Mutating a nanobody against a STAS/SEC14 domain protein

The site on this STAS/SEC14 domain-containing protein from an Anaerolineales bacterium mixes strands, loops and helices, with acidic and basic side chains scattered among nonpolar ones. A binder has to cover the nonpolar patches while compensating every polar group it takes out of water. The structures and binding effects described here all come from computer prediction, and none is measured.

Target: MKWELIHNTIDKILVVKTEGVLDLPSADRMRAEGWKVLKEHKYLRCLLDHSKADGISLSTLEIYDLPKRYKELNIPYNFRMAVVVPNTMQEDMAFFETVCRNNGYSVSVFFDHESALSWLKS

Starting nanobody: QVQLVESGGGLVQAGGSLRLSCAASGITVSSYFMAWYRQDPGKQRALVARITRRGRTDYDDSVKGRFTISRDNAKNTVHLQMNSLKPEDTAVYYCNAIRGSYGEDYWGQGTQVTVSS

Computed backbone of the complex, before any changes:
């Protein structure tokens, strides 16, 4: 998996655009890099744009455990993340959304950038 | 096939002005959120200015009052007027168009702006 960090300096949102197959080692590196940048700029909002991703290689158990990685980084519960996904990833990302919310994290899944941005700004 | 082609970059002295243009083909600029981003040397791309489909404009605080984004629907172009340029405005400037679901996110190749002190 590859990613680029793009700053929406107007709304104080870090955009993370991904390509390729989402896998746990790359997700861990992306999360660490993204969180460092969010802290440096004091952003509390992220748009994770998977619209050009090719698929997911994370298991159901790996997705279930993702909130543990957020706790390890001390990500605050007032942090908000919108995730934009292609329809082919809908089921895995709906599960991810549920798992994150059950652990107190503000995560929402969308099928377009415009809806994701609107939610982050609300 | 969608293309965004930036022009108008170059070398300018501090206090000077440049006007960037983004010529679009394969899309209608009024149907997209149009934006200018810049990438400073060794840094990530950052939003500078945007114009919504309804024509509302927003700017990064560091350029407010100096930069103006505008849209010419008849020529299918977006512009960035950059006044009172500073050396810290030195960057590659990118035109961006975003709309709707799934990957309607188009970028130009970028144009270099260099501001000498």
């Amino acid at each position: 998996m590859k990613w680029e960090l793009i700053h929406n300096t107007i709304d104080k949102i870090l955009v993370v655009k991904t390509e390729g197959v989402l896998d746990l080692p790359s997700a861990d590196r992306m999360r660490a890099e993204g969180w460092k940048v969010l802290k440096e700029h004091k952003y509390l909002r992220c748009l994770l744009d998977h619209s050009k991703a090719d698929g997911i290689s994370l298991s159901t158990l790996e997705i279930y455990d993702l909130p543990k990685r957020y706790k390890e980084l001390n990500i605050p519960y007032n942090f908000r993340m919108a995730v934009v996904v292609p329809n082919t990833m809908q089921e895995d990302m709906a599960f991810f959304e549920t798992v994150c919310r059950n652990n107190g994290y503000s995560v929402s899944v969308f099928f377009d950038h415009e809806s994701a941005l609107s939610w982050l700004k609300s | 096939q969608v293309q965004l082609v930036e022009s108008g970059g170059g070398l300018v002295q501090a206090g000077g002005s440049l006007r960037l243009s983004c010529a679009a083909s394969g899309i209608t600029v009024s149907s997209y959120f149009m934006a200018w981003y810049r990438q400073d040397p060794g840094k990530q791309r950052a939003l500078v200015a945007r114009i919504t489909r309804r024509g509302r404009t927003d700017y990064d605080d560091s350029v407010k009052g100096r930069f103006t984004i505008s849209r010419d629907n008849a020529k299918n172009t977006v512009h960035l007027q950059m006044n009172s340029l500073k050396p810290e405005d030195t960057a590659v400037y990118y035109c961006n168009a975003i709309r709707g679901s799934y990957g309607e996110d188009y970028w130009g190749q970028g144009t270099q702006v260099t501001v000498s002190s």

Numbering is sequential along each chain, with no antibody scheme. Each round mutates the template, the best design so far, and is compared with it.

Round 1 makes Y102T in CDR3, where the tyrosine rests on the target's Pro86 and Phe111. The modelled interaction gets weaker, and no reliable pose emerges. Threonine may give up the ring's contacts while its branched side chain still restricts the loop.

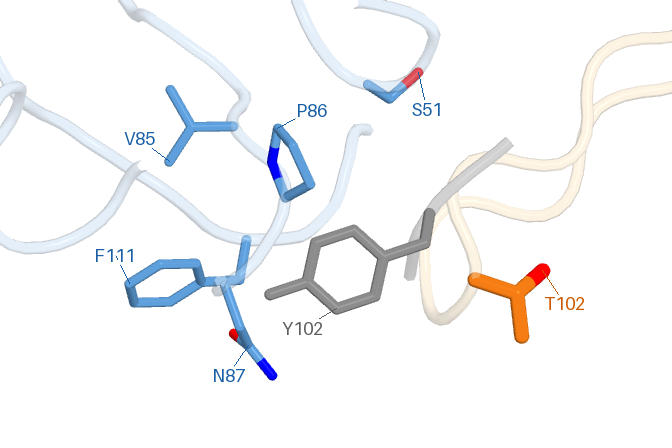
Y102T near target Pro86 and Phe111, with the old side chain gray, the new one orange and target residues blue. Only one of the repeated predictions is pictured each time, with dashes for its possible hydrogen bonds; the description keeps to bonds found in a majority of the models.

Round 2 tries G103R at the neighbouring glycine, which only grazes the target's Ser51 and Lys52. This variant is predicted to bind more tightly and becomes the template. Arg103 lies against Ser51, so a long, flexible, polar side chain seems to suit this spot.

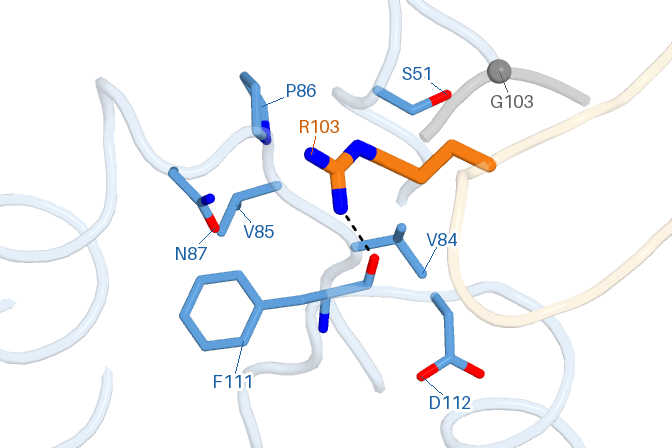
G103R with target Ser51, Pro86, Phe111 and Asp112.

In round 3, I98S replaces a CDR3 isoleucine that leans on the target's His113. Predicted binding is much weaker, with no dependable pose. Serine is probably too small and polar to cover the histidine ring.

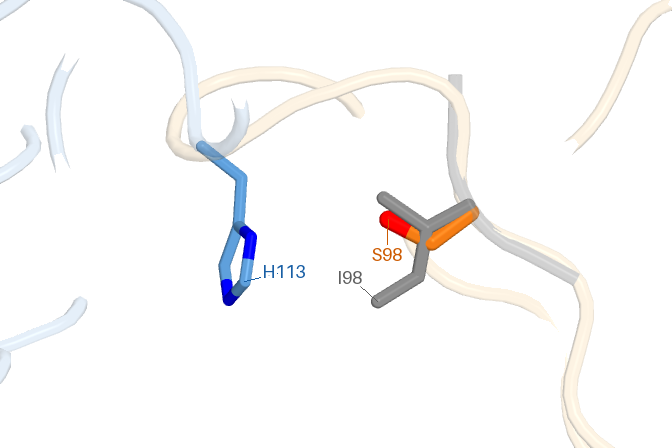
I98S overlaid on the template's pose, beside target His113.

Round 4 brings R53K to CDR2, where the arginine forms a salt bridge with the target's Glu114. The modelled interaction is essentially unchanged, and the template stays. Lysine keeps the bridge, suggesting that either cation serves here.

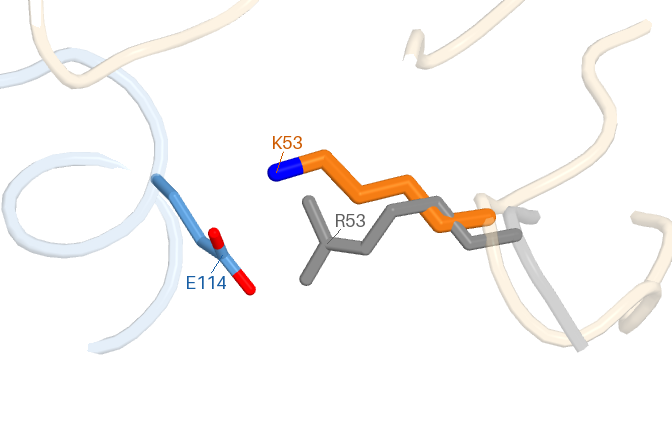
R53K beside target Glu114.

Round 5 tests R103D, replacing the arginine that lies against the target's Ser51. The variant is predicted to bind far more weakly and cannot be placed with confidence. Aspartate is shorter, and its charge may be unwelcome near the target's Asp112.

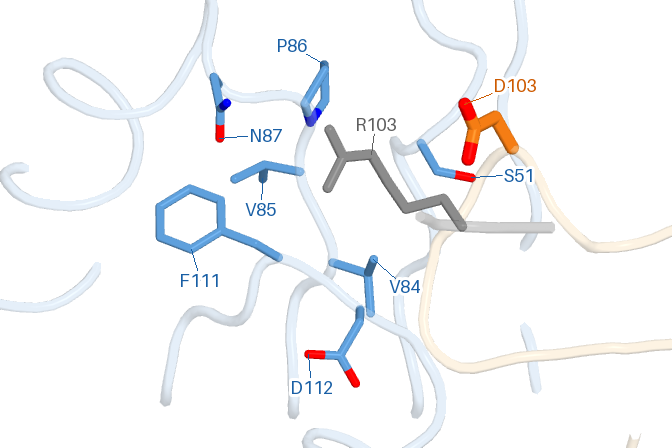
R103D overlaid on the template's pose, with target Ser51, Phe111 and Asp112.

Round 6 makes D58Y in CDR2, where the aspartate touches the target's Ile10. The modelled interaction gets much weaker, leaving no trustworthy pose. A ring might seem a natural partner for isoleucine, and the contacts do not explain why it fares so poorly.

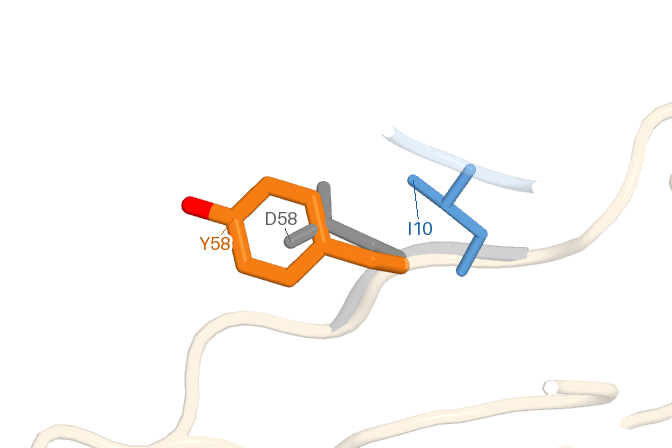
D58Y overlaid on the template's pose, beside target Ile10.

G100D, in round 7, changes a CDR3 glycine that just brushes the target's Asp112, His113 and Glu114. Predicted binding holds about level, and the mutation is not kept. Asp100 hydrogen-bonds to the backbone of His113 and Glu114 but presses against the acidic Asp112 and Glu114, while the binder's Ile98 loses His113. The gains and costs plausibly cancel.

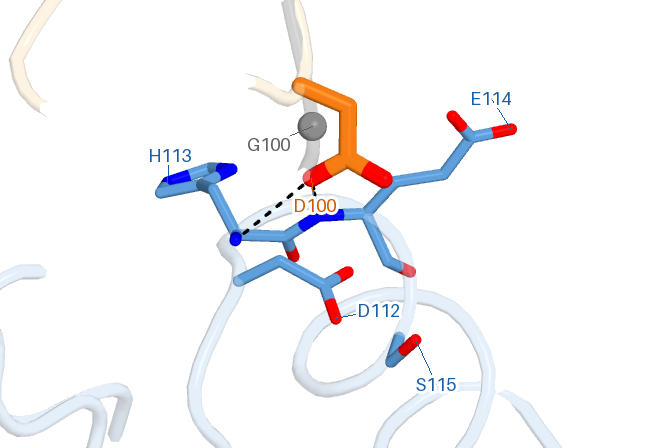
G100D with target Asp112, His113 and Glu114.

Round 8 combines I98V and R103Y, at the residues touching the target's His113 and Ser51, respectively. The pair is predicted to bind much more weakly, and its pose is uncertain. The shorter valine, the rigid tyrosine or both could be responsible.

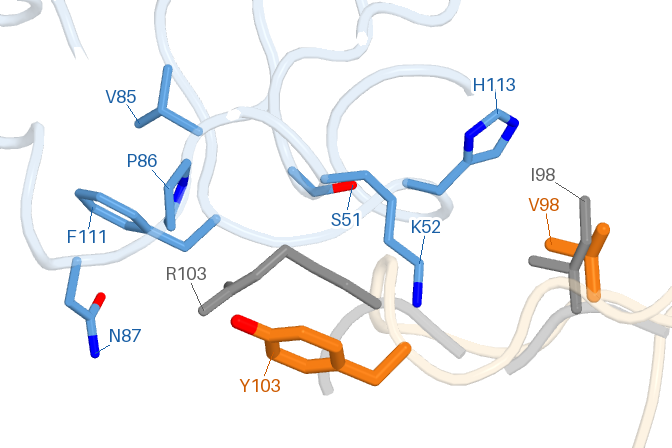
I98V and R103Y with target Ser51, Phe111 and His113.

Round 9 makes Y102G, removing a tyrosine that has no consistent target contact in the current template. The modelled interaction gets stronger, and this design takes over as template. The backbones of Gly102 and Ser101 now hydrogen-bond to the target's Ser51, and the binder's Gly100 bonds backbone to backbone with the target's His113. Glycine probably lets the loop settle closer, with a freedom that threonine lacks.

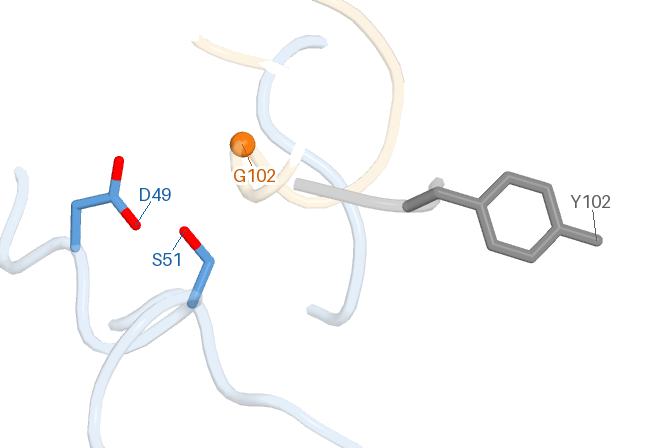
Y102G near target Asp49 and Ser51, with the old binder overlaid on the new pose.

Round 10 pairs F33N in CDR1 with R53K in CDR2. Both old residues meet the target's Glu114, the phenylalanine by packing and the arginine through a salt bridge. Predicted binding becomes much tighter, and both mutations enter the template. Asn33 hydrogen-bonds to Glu114, Lys53 now hardly reaches it, and the binder's Asp105 closes against the target's Lys17. An amide likely suits a carboxylate better than a phenyl ring does. R53K alone made little difference earlier, which points toward Asn33, but F33N is never tested alone.

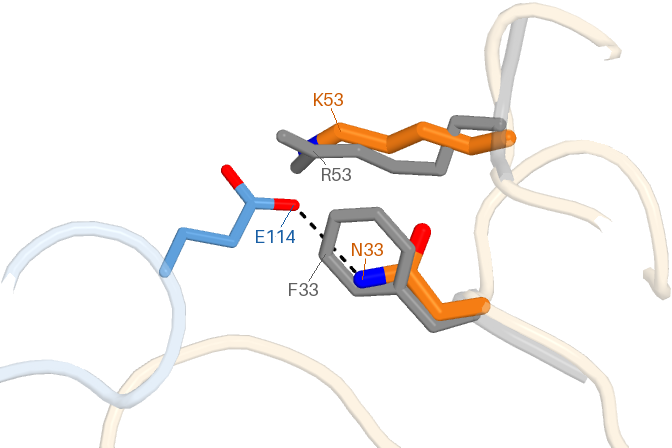
F33N and R53K around target Glu114.

Round 11 introduces S101M at a CDR3 serine whose backbone bonds to the target's Ser51. The modelled interaction weakens sharply, and no reliable pose is found. Methionine has the same backbone atoms, so its bulk or missing hydroxyl may upset the loop's shape.

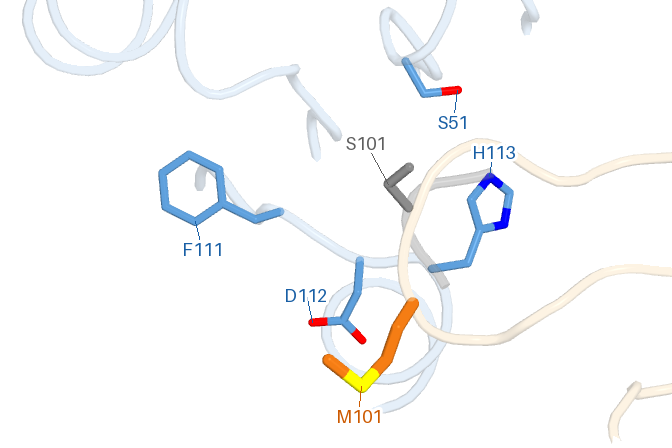
S101M overlaid on the template's pose, with target Ser51, Phe111 and His113.

Round 12 tries R103W, where the arginine by now both touches the target's Ser51 and hydrogen-bonds to its backbone. The variant is predicted to bind far more weakly. Tryptophan spreads over the target's Ser51, Val85, Pro86 and Phe111, but the arginine's bond goes, as do the binder's Ser101 bond to Ser51 and Asp105 packing on the target's Lys17. The extra nonpolar surface apparently cannot pay for these losses.

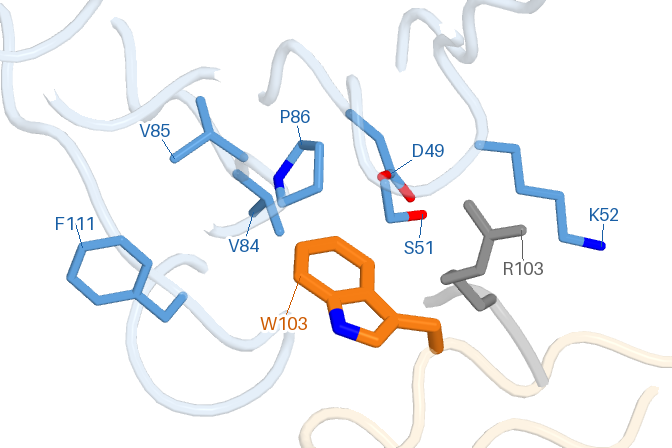
R103W with target Ser51, Val85, Pro86 and Phe111.

In round 13, G100N alters the glycine whose backbone pairs with that of the target's His113. The modelled interaction gets much weaker. Asn100 keeps that bond and touches the target's Glu114, but the binder's Ser101 lets go of the target's Ser51. Aspartate was tolerated here before Y102G, so the resettled loop may be less forgiving of a side chain.

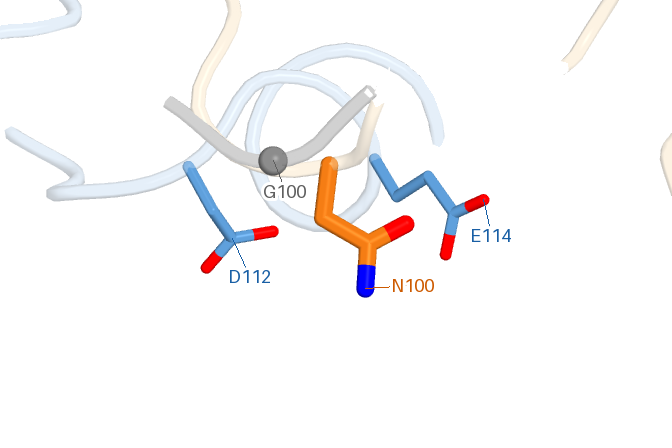
G100N with target Asp112 and Glu114.

Round 14 makes I98W at the isoleucine resting on the target's His113. Predicted binding is weaker. Tryptophan reaches the target's His113, Glu114 and Leu117, yet the binder's Ser101 bond and Asp105 packing disappear. The large ring probably nudges CDR3 out of position.

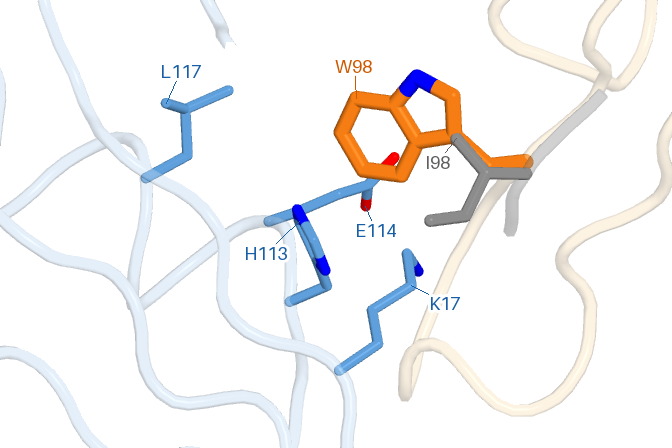
I98W with target Lys17, His113, Glu114 and Leu117.

Round 15 combines R50N and Y59W in CDR2. The arginine touches the target's Ile10, forms a salt bridge with its Asp11 and sits near its like-charged Lys121, while the tyrosine only skims Ile10. The pair is predicted to bind much more weakly, without a dependable pose. Losing the salt bridge is a plausible cause, though the tryptophan may share the blame.

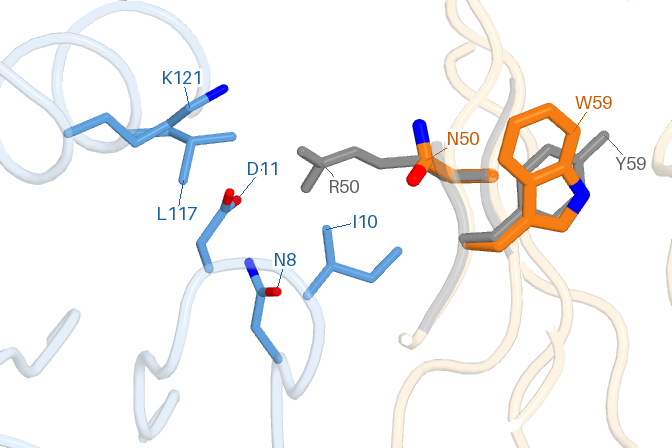
R50N and Y59W overlaid on the template's pose, with target Ile10, Asp11 and Lys121.

Round 16 joins I98Y, at the contact with the target's His113, to D105G, at the aspartate that lies against the target's Lys17 in a salt bridge. The modelled interaction is far weaker. Tyr98 still touches His113, but Gly105 merely brushes the target's Lys52. The binder also loses its Ser101 bond and its Arg50 contact with the target's Ile10. The missing charge pair and the added bulk could each contribute.

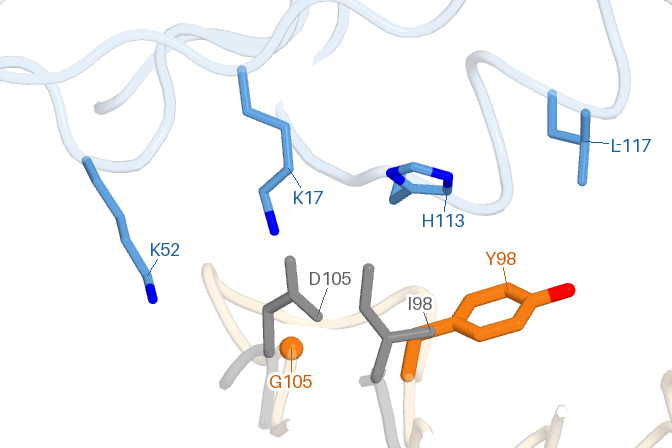
I98Y and D105G with target Lys17, Lys52 and His113.

Round 17 makes G102Y, restoring tyrosine where the glycine backbone bonds to the target's Ser51. Predicted binding weakens greatly. The ring rests on the target's Ser51 and Pro86, but the binder's Ser101 and Gly102 bonds and Arg103 packing at Ser51 all go, and its Asp105 sits near the target's like-charged Asp49. This supports the idea that glycine lets the loop lie close.

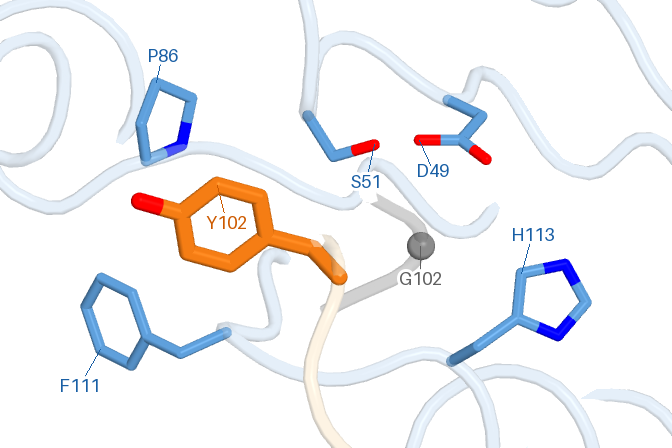
G102Y with target Asp49, Ser51 and Pro86.

The best design is the template from round 10, carrying F33N, R53K, Y102G and G103R. It has a confidently modelled interface and is predicted to bind much more tightly than the starting nanobody.

Final nanobody: QVQLVESGGGLVQAGGSLRLSCAASGITVSSYNMAWYRQDPGKQRALVARITKRGRTDYDDSVKGRFTISRDNAKNTVHLQMNSLKPEDTAVYYCNAIRGSGREDYWGQGTQVTVSS

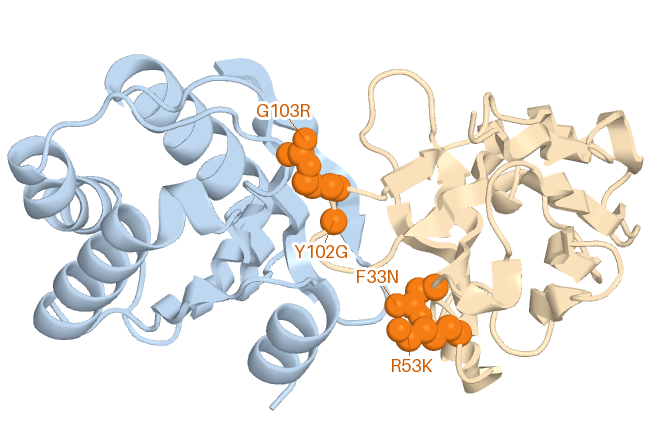
The whole final complex, with the target pale blue, the binder pale orange and the side chains that differ from the start as orange spheres.

In these models, the target's stretch from Glu4 to Ile10 is held largely by the nanobody framework. Arg45 and Leu47 pair backbones with the target's His7, and Arg45 forms a salt bridge with its Glu4. The binder's Tyr37 and Trp107 cover the target's Ile6, while its Gln44 and Asp60 hydrogen-bond to the target's His7 and Thr9. None of these binder positions is mutated, so their importance rests on contacts alone.

Elsewhere, the predictions favor a compact CDR3 that presents its backbone to the target's Ser51 and His113. That means glycine at binder positions 100 and 102, serine at 101, a medium-sized aliphatic isoleucine at 98 and a long, polar arginine at 103. They also favor Asn33 facing the target's Glu114, Arg50 facing its Asp11 and Asp105 facing its Lys17, although these are tested only in paired mutations. Binder position 53 accepts lysine or arginine. The predictions argue against tyrosine at 58, serine at 98, aspartate at 103 and added bulk from 98 to 103, where broader packing repeatedly comes at the cost of hydrogen bonds to the target's Ser51.